The target is a helix-turn-helix domain-containing protein from Halodesulfovibrio.

Target sequence: MSVSVTLTVKDVSAALGVRVEVVRKLIRKGELRASNIGSAAKPMYRIRQAALEKFLDEREVLGTEG

Starting antibody Fv, numbered sequentially along each chain: VH: QVQLQESGPGLVKPSETLSLTCTVSGGSISSSNYAWGWIRQPPGKGLEWIGSILYSGSTYYNPSLKSRVTISVDTSKNQFSLKMNSMTAADTAVYYCARIFAGLDEDGRRTPGTHLQYWGQGTLVTVSS VL: QSALTQPPSVSGAPGQRVAISCTGSSAKFGKITTAHWYQQLPRTAPKLLIYGNKIRRSGVPDRFSGSQSGTSASLVITGLQPEDEADYFCQSEDRSLGALVFGTGTKVTVL

Structure prediction before any mutation:
């Protein structure tokens, strides 16, 4: 659990099987926790692996797509 | 935490239908974030994805098996199932169920999943007369 | 699956480095954009080891690492340990078929 891996939006895009803009939307909506090491106008998001793992295990009820 | 357990007969006669059920515990099958899949492995050989199902009932099948496979879900029992028709000796394998991360496609596109997060222990199915 | 090719086996002594390749094998599977890796100990179910090319699942030692480039992906084990002796499978998504595809599998032997 103490593995301190920080992921980019591209890394998370690969993990979730989605485009990078989808990852950015998740971050902006607060659905995926991230740090912004850039500016508000030009964000540079970093995602801790623990936050990604929590997201993968806690997103049980979202849309009705089925 | 999340555990999957396959159940069903270990022996099936040629030409008959295999019917397996996977029971999910420690988590809910009702989530749009997951697909629920079946995978098989003939003895001493590699892994083959059979198909996946969303809790809504949408299904995805391996094209080579599609004509004889049906996967279904029963959310009230927290279970999903596999039926495979016209079994032959070539279908002898260990059958696994799995929880698969389905991805998030905000464009409305559906996928059979990405990576298999949790696997059942597997059940050997032998096709023999 | 015949669509993702892995070497049948690799071996190394304890403490050494081994690498396992995973390569798209046909024109219809022209590149691997994302690979996931599973470890299967004898007579057990596979376990997810690495997903999204390089992300180690919680509890996986950092001696396991993954990467992806072009039409191939790689799993590297450094500091090889006796308990690493297992079968290893890569897996990806075939977008043209709408299917999940496994590699042919690699047996890692610790000498």
């Amino acid at each position: 659990m103490s593995v301190s891996v920080t992921l980019t939006v591209k890394d998370v895009s690969a993990a979730l099987g989605v485009r990078v803009e989808v990852v950015r939307k998740l971050i902006r909506k607060g659905e995926l926790r991230a740090s912004n090491i850039g500016s508000a106008a030009k964000p540079m998001y970093r995602i801790r692996q623990a936050a990604l793992e929590k997201f993968l295990d806690e997103r049980e009820v979202l849309g009705t797509e089925g | 935490q999340v555990q999957l357990q396959e159940s069903g007969p270990g022996l099936v006669k040629p030409s008959e239908t295999l019917s397996l059920t996977c029971t999910v515990s420690g988590g809910s099958i009702s989530s749009s974030n997951y697909a629920w899949g079946w995978i098989r492995q003939p003895p001493g050989k590699g892994l083959e994805w059979i198909g996946s199902i969303l809790y809504s009932g949408s299904t995805y099948y391996n094209p080579s098996l599609k004509s004889r496979v049906t996967i279904s879900v029963d959310t009230s029992k927290n279970q999903f199932s596999l039926k495979m028709n016209s079994m032959t000796a070539a279908d002898t394998a260990v059958y696994y169920c799995a929880r698969i991360f389905a991805g998030l496609d905000e464009d409305g596109r559906r996928t059979p999943g990405t990576h298999l997060q949790y696997w059942g222990q597997g059940t050997l199915v032998t096709v023999s007369s | 699956q015949s669509a993702l090719t892995q070497p049948p086996s690799v071996s190394g002594a304890p403490g050494q480095r081994v690498a396992i390749s995973c390569t798209g094998s046909s024109a219809k599977f022209g590149k691997i954009t994302t690979a996931h890796w599973y470890q299967q100990l004898p007579r057990t179910a596979p376990k997810l080891l690495i997903y999204g090319n390089k992300i180690r699942r919680s509890g996986v030692p950092d001696r396991f690492s993954g990467s992806q480039s072009g039409t191939s992906a790689s799993l590297v084990i450094t500091g090889l340990q006796p308990e690493d002796e297992a079968d290893y499978f890569c897996q990806s998504e075939d977008r043209s078929l709408g299917a999940l595809v496994f590699g042919t599998g690699t047996k890692v032997t610790v000498l």

Every structure and binding outcome here comes from computation, and none has been measured.

The first step mutates light K to G at position 54. Taken on its own, this is predicted to disfavor binding. In CDR-L2, K54 rests against the target's D11 and forms a salt bridge with it. Glycine offers neither charge nor reach, which may be why the variant cannot be placed with confidence. The starting design remains the incumbent, the best so far.

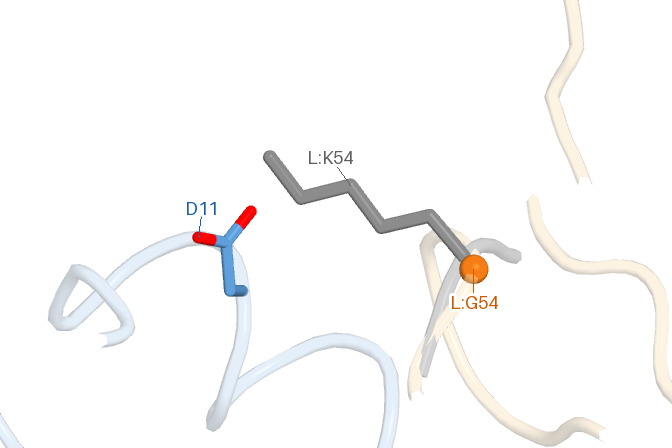
Light K to G at position 54 beside target D11, with the old side chain gray, the new one orange and the target blue. These views use one predicted model apiece and draw its polar contacts as dashes; some don't hold up in repeat predictions, and the text doesn't count them.

Next comes heavy R to N at position 110, and the predicted binding outlook is neutral. Neither side chain at this CDR-H3 site keeps hold of the target. Elsewhere, light Y51 stops packing against target E53, at no apparent cost. The incumbent stays.

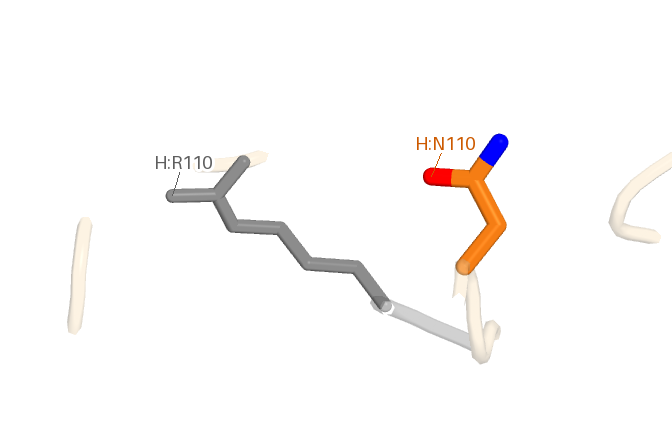
Heavy R to N at position 110, with the old binder laid onto the new pose and no target residue close enough to draw.

With heavy H to N at position 115 and light Y to K at position 51, predicted affinity falls sharply. Heavy H115 only grazes the target, but light Y51, a framework residue, lies against target A15, L52, E53 and L56 and hydrogen-bonds to E53. No reliable pose emerges. Losing an aromatic ring from this largely greasy patch is a plausible cause, though the mutations are not separated. Both are dropped.

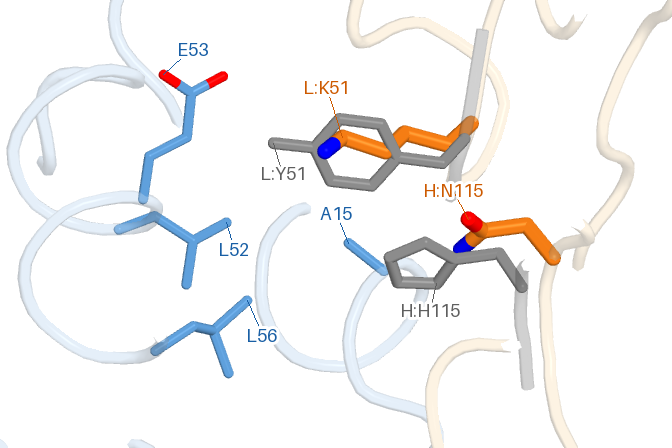
Light Y to K at position 51 and heavy H to N at position 115, with target A15, L52, E53 and L56.

The next step changes the heavy chain: S to R at position 56, G to W at 103, L to W at 104 and Q to S at 117. Against the incumbent, the variant is expected to bind about the same. In CDR-H3, W103 settles onto target V18, L26 and F55, while W104 gives up the leucine's hold on L26 and F55. Heavy R56 and S117 make no lasting contact. The pose shifts, and the losses include heavy R99's salt bridge to target D57. Gains and losses may cancel, and nothing is kept.

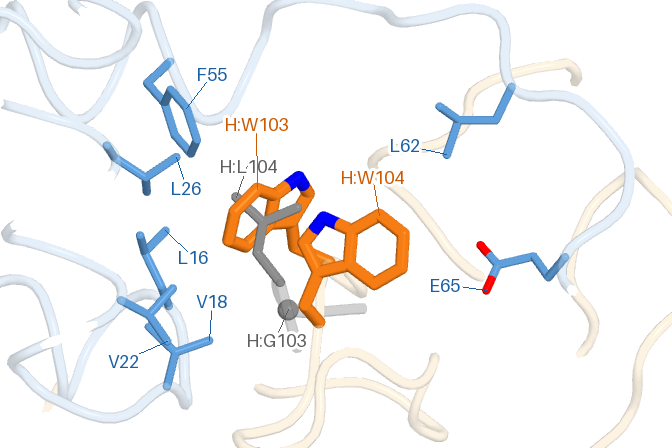
Heavy G to W at position 103 and L to W at 104, near target V18, L26 and F55.

Taken together, heavy R to L at position 99 and light I to R at position 55 are predicted to disfavor binding strongly. The first removes CDR-H3's salt bridge to target D57. The second puts a charge where isoleucine sits against target L7 and Q49. Either could explain why the variant finds no dependable placement, and the incumbent stands.

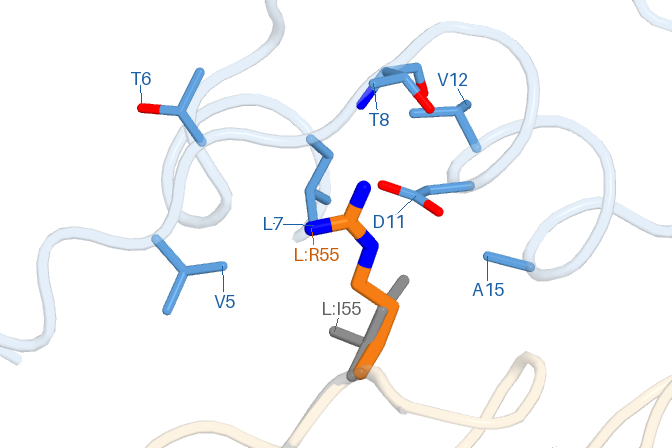
Light I to R at position 55, laid onto the earlier design's pose, near target L7, D11 and A15.

For light T to S at position 34, the predicted outlook is positive. Threonine at this CDR-L1 site simply leans on target A14. Serine keeps that contact and adds a hydrogen bond to A14's backbone, perhaps because its hydroxyl turns more freely without the neighboring methyl. As the pose shifts, light R95 reaches the backbone of target G17, while heavy L104 and E106 leave target L26 and V22. This variant becomes the incumbent.

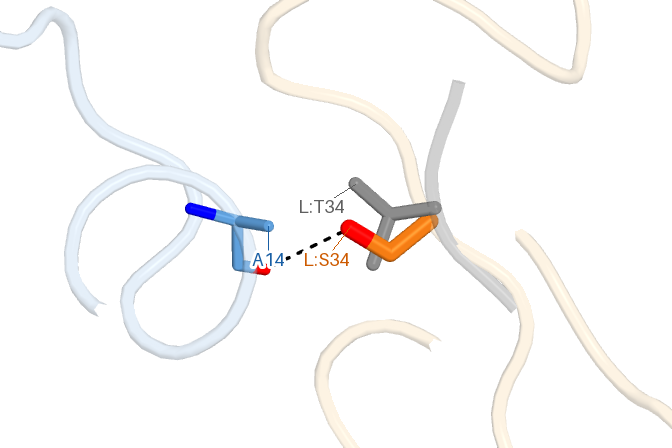
Light T to S at position 34, beside target A14.

Mutating light I to L at position 55 lowers predicted affinity. Both isomers sit against target L7 and Q49, and heavy N33 even gains packing on target R59, so the contacts do not explain the decline. Isoleucine stays.

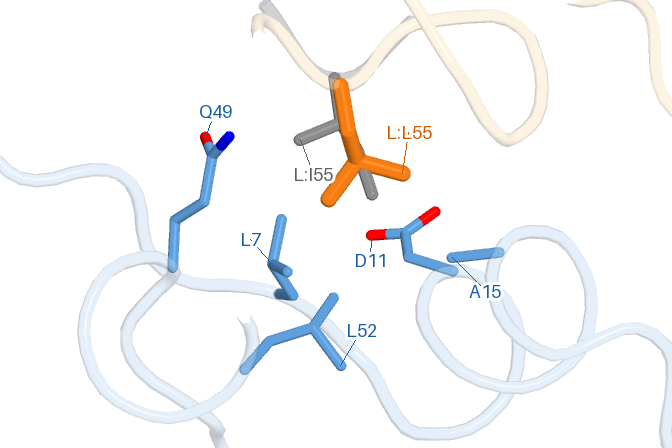
Light I to L at position 55, with target L7, D11, A15, Q49 and L52.

Now the heavy chain takes S to F at position 31, N to D at 33, L to S at 104 and R to A at 110. Compared with the incumbent, modelled binding is about level. In CDR-H1, F31 covers target R59, E60 and L62, and D33 forms a salt bridge with R59. However, S104 loses the leucine's packing on target V18 and its backbone hydrogen bond with G17, while position 110 stays out of contact. The pose moves, and one loop's gain may offset the other's loss. The set is not retained.

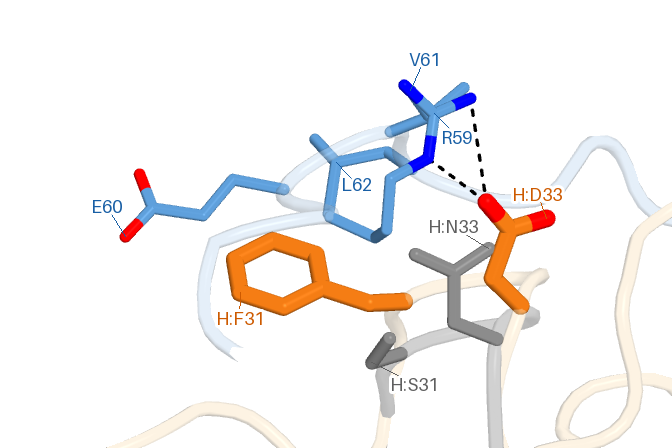
Heavy S to F at position 31 and N to D at 33, with target R59 through L62.

Another heavy-chain step combines S to I at position 28, N to D at 33, S to T at 58 and E to D at 106. Together, these appear to favor binding in the model. Heavy I28 reaches target L62 and hydrogen-bonds through its backbone to E60. D33 again pairs with the positive target R59, while heavy S30 and S31 gain bonds to the target backbone. Heavy T58 makes no stable contact, and the shorter D106 loses a salt bridge to target R19. A closer CDR-H1 fit probably outweighs that loss, though no single mutation can claim the gain. All are carried forward.

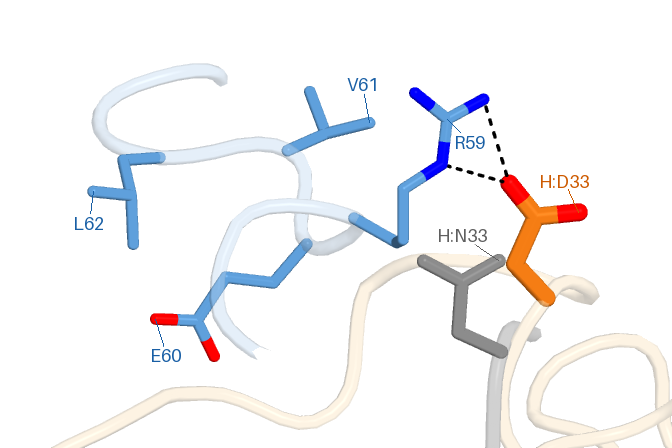
Heavy N to D at position 33, with target R59, E60, V61 and L62.

The following step brings heavy Y to W at position 34 and L to S at 104, plus light G to V at 52 and R to N at 56. The predicted outlook is strongly negative. In the incumbent, heavy Y34 hydrogen-bonds to the backbone of target L56, D57 and R59, and tryptophan lacks its hydroxyl. Valine might also crowd target A14 and A15, which light G52 skims. Heavy L104's contacts and light R56's backbone bond to target Q49 are at stake too. With no trustworthy pose, the cause stays open, and the incumbent holds.

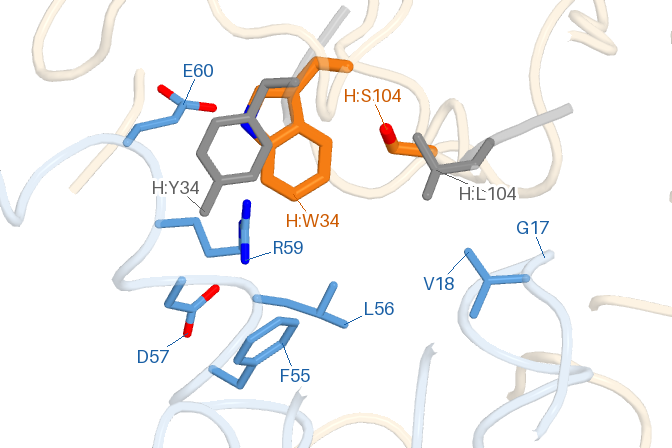
Heavy Y to W at position 34 and L to S at 104, with target G17, V18, L56, D57 and R59.

Pairing heavy T to V at position 114 with light I to L at position 55 raises predicted affinity. Threonine barely meets the target, whereas the similarly shaped but nonpolar valine nestles against target L16 and G17. Neighboring heavy H115 gains a hydrogen bond to the backbone of target A15. Light L55 keeps the same partners, and light K54 loses its packing on target D11. Since leucine alone fared worse earlier, valine is the likelier contributor, though it is never tested alone. Both enter the incumbent.

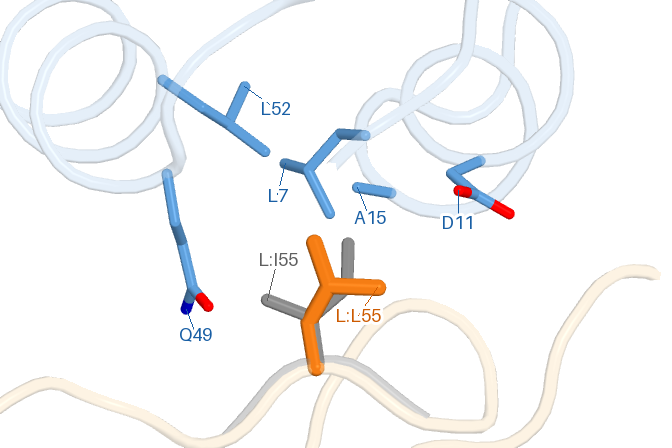
Light I to L at position 55, near target L7 and Q49.

Then comes light K to D at position 31, which is expected to bind much like the incumbent. This CDR-L1 site has no sustained target contact with either charge. Heavy R99 loses its salt bridge to target E60 without evident penalty. The mutation is left behind.

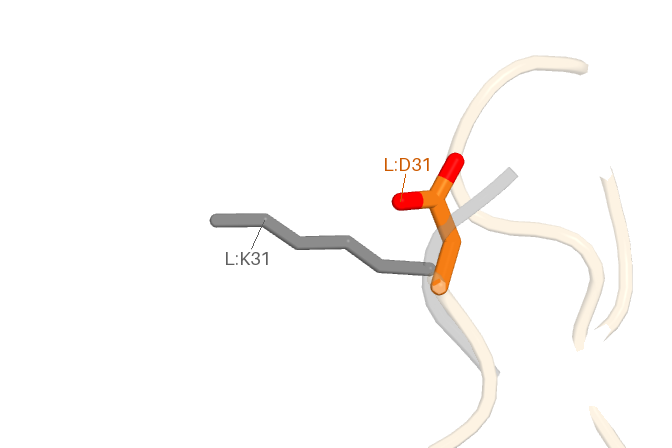
Light K to D at position 31, with no target residue near enough to show.

As a group, heavy I to V at position 28, R to K at 99 and V to G at 114, with light N to D at 53, are predicted to disfavor binding heavily. The mutations trim the side chain against target E60, alter the one bridging D57 and E60, and remove the one on L16. They also add a charge near target A14. The variant's placement is uncertain, so blame cannot be assigned, and none is adopted.

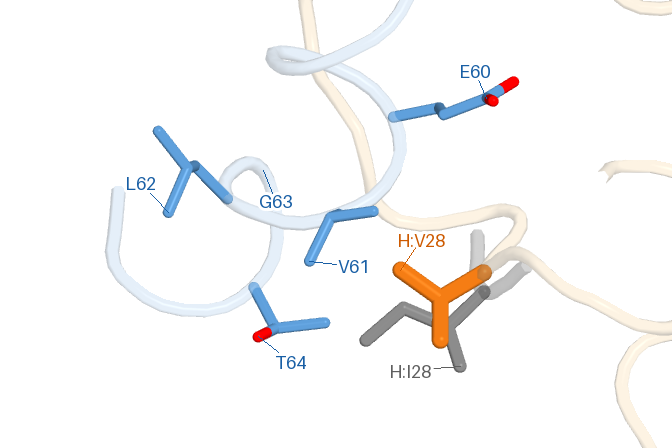
Heavy I to V at position 28, with target E60 through T64.

For heavy G to S at position 27 and L to V at 104, with light Y to Q at 51 and S to A at 58, the computed outlook is very poor. Heavy G27 and light S58 only brush the target, while heavy L104 contacts target G17 and V18. Light Y51 covers target A15, E53 and L56 and hydrogen-bonds to Q49 and E53. Glutamine cannot supply that flat surface, making it a suspect for the lack of a convincing pose. The incumbent is unchanged.

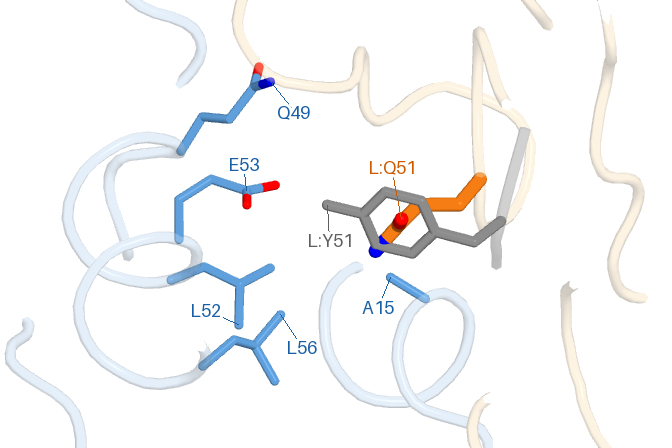
Light Y to Q at position 51, with target A15, Q49, L52, E53 and L56.

With heavy G to L at position 27, Y to M at 34 and Q to R at 117, plus light G to V at 52, predicted affinity drops steeply. Methionine cannot reproduce heavy Y34's hydrogen bonds to the target backbone from L56 to R59. Heavy Q117's bond to target L56 is also at risk, and both glycines gain bulk near the target. Any of these could leave the pose unresolved, and the set is discarded.

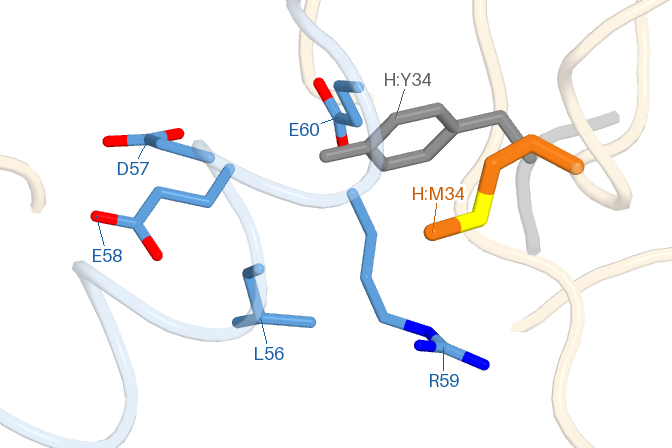
Heavy Y to M at position 34, with target L56 through E60.

Against the incumbent, light L to F at position 55 is predicted to bind far more weakly. The ring keeps contact with target L7 and Q49 and also presses against D11. It may be too bulky beside that charged residue, the salt-bridge partner of light K54. Leucine remains.

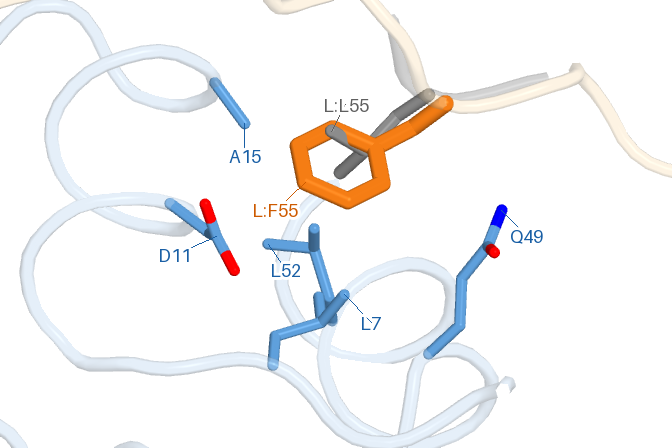
Light L to F at position 55, near target L7, D11 and Q49.

Taken alone, heavy I to S at position 28 is predicted to weaken binding greatly. Restoring serine loses the packing and backbone hydrogen bond with target E60, and heavy Y34 loses its bond to the backbone of target E58. This suggests that isoleucine helps hold CDR-H1 against the target, and it stays.

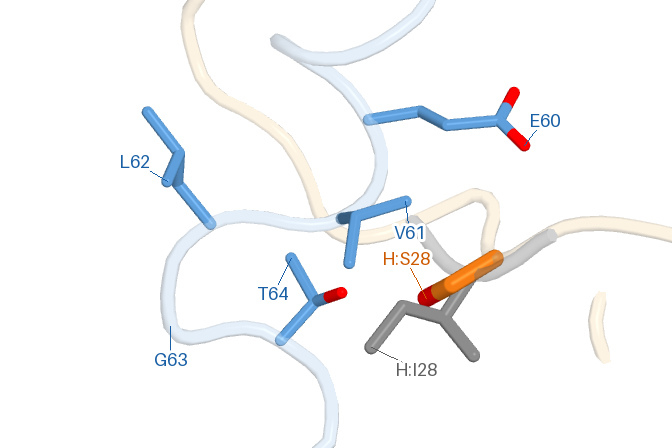
Heavy I to S at position 28, with target E60, V61 and L62.

The best design is the one holding heavy I28, D33, T58, D106 and V114 with light S34 and L55. It is predicted to bind far better than the start, with a confidently modelled interface.

Final sequence: VH: QVQLQESGPGLVKPSETLSLTCTVSGGIISSSDYAWGWIRQPPGKGLEWIGSILYSGTTYYNPSLKSRVTISVDTSKNQFSLKMNSMTAADTAVYYCARIFAGLDDDGRRTPGVHLQYWGQGTLVTVSS VL: QSALTQPPSVSGAPGQRVAISCTGSSAKFGKITSAHWYQQLPRTAPKLLIYGNKLRRSGVPDRFSGSQSGTSASLVITGLQPEDEADYFCQSEDRSLGALVFGTGTKVTVL

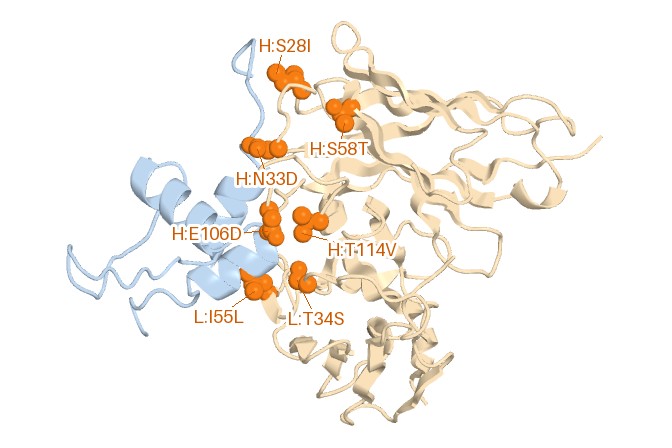
The final complex, with the target pale blue, the binder pale orange and side chains that differ from the start as orange spheres.

The predictions favor a binder that grips two regions of this target. Along target L56 to E60, they favor heavy I28 for packing, Y34 for hydrogen bonds to the backbone, an acid at heavy 33 facing R59, and arginine at heavy 99 facing D57. Along target D11 to V18, they favor a positive light K54, a small hydroxyl at light 34, and nonpolar heavy F101 and V114 against L16. Light Y51 spans both regions with its ring, and light 55 suits a medium aliphatic side chain against target L7.

The clearest things to avoid are glycine at light 54, phenylalanine at light 55 and serine at heavy 28, each predicted to weaken binding on its own. Replacing heavy Y34, heavy R99 or light Y51 also looks risky, although those changes appear only alongside others. Sites without steady contact, such as heavy 110 and light 31, seem to offer little either way.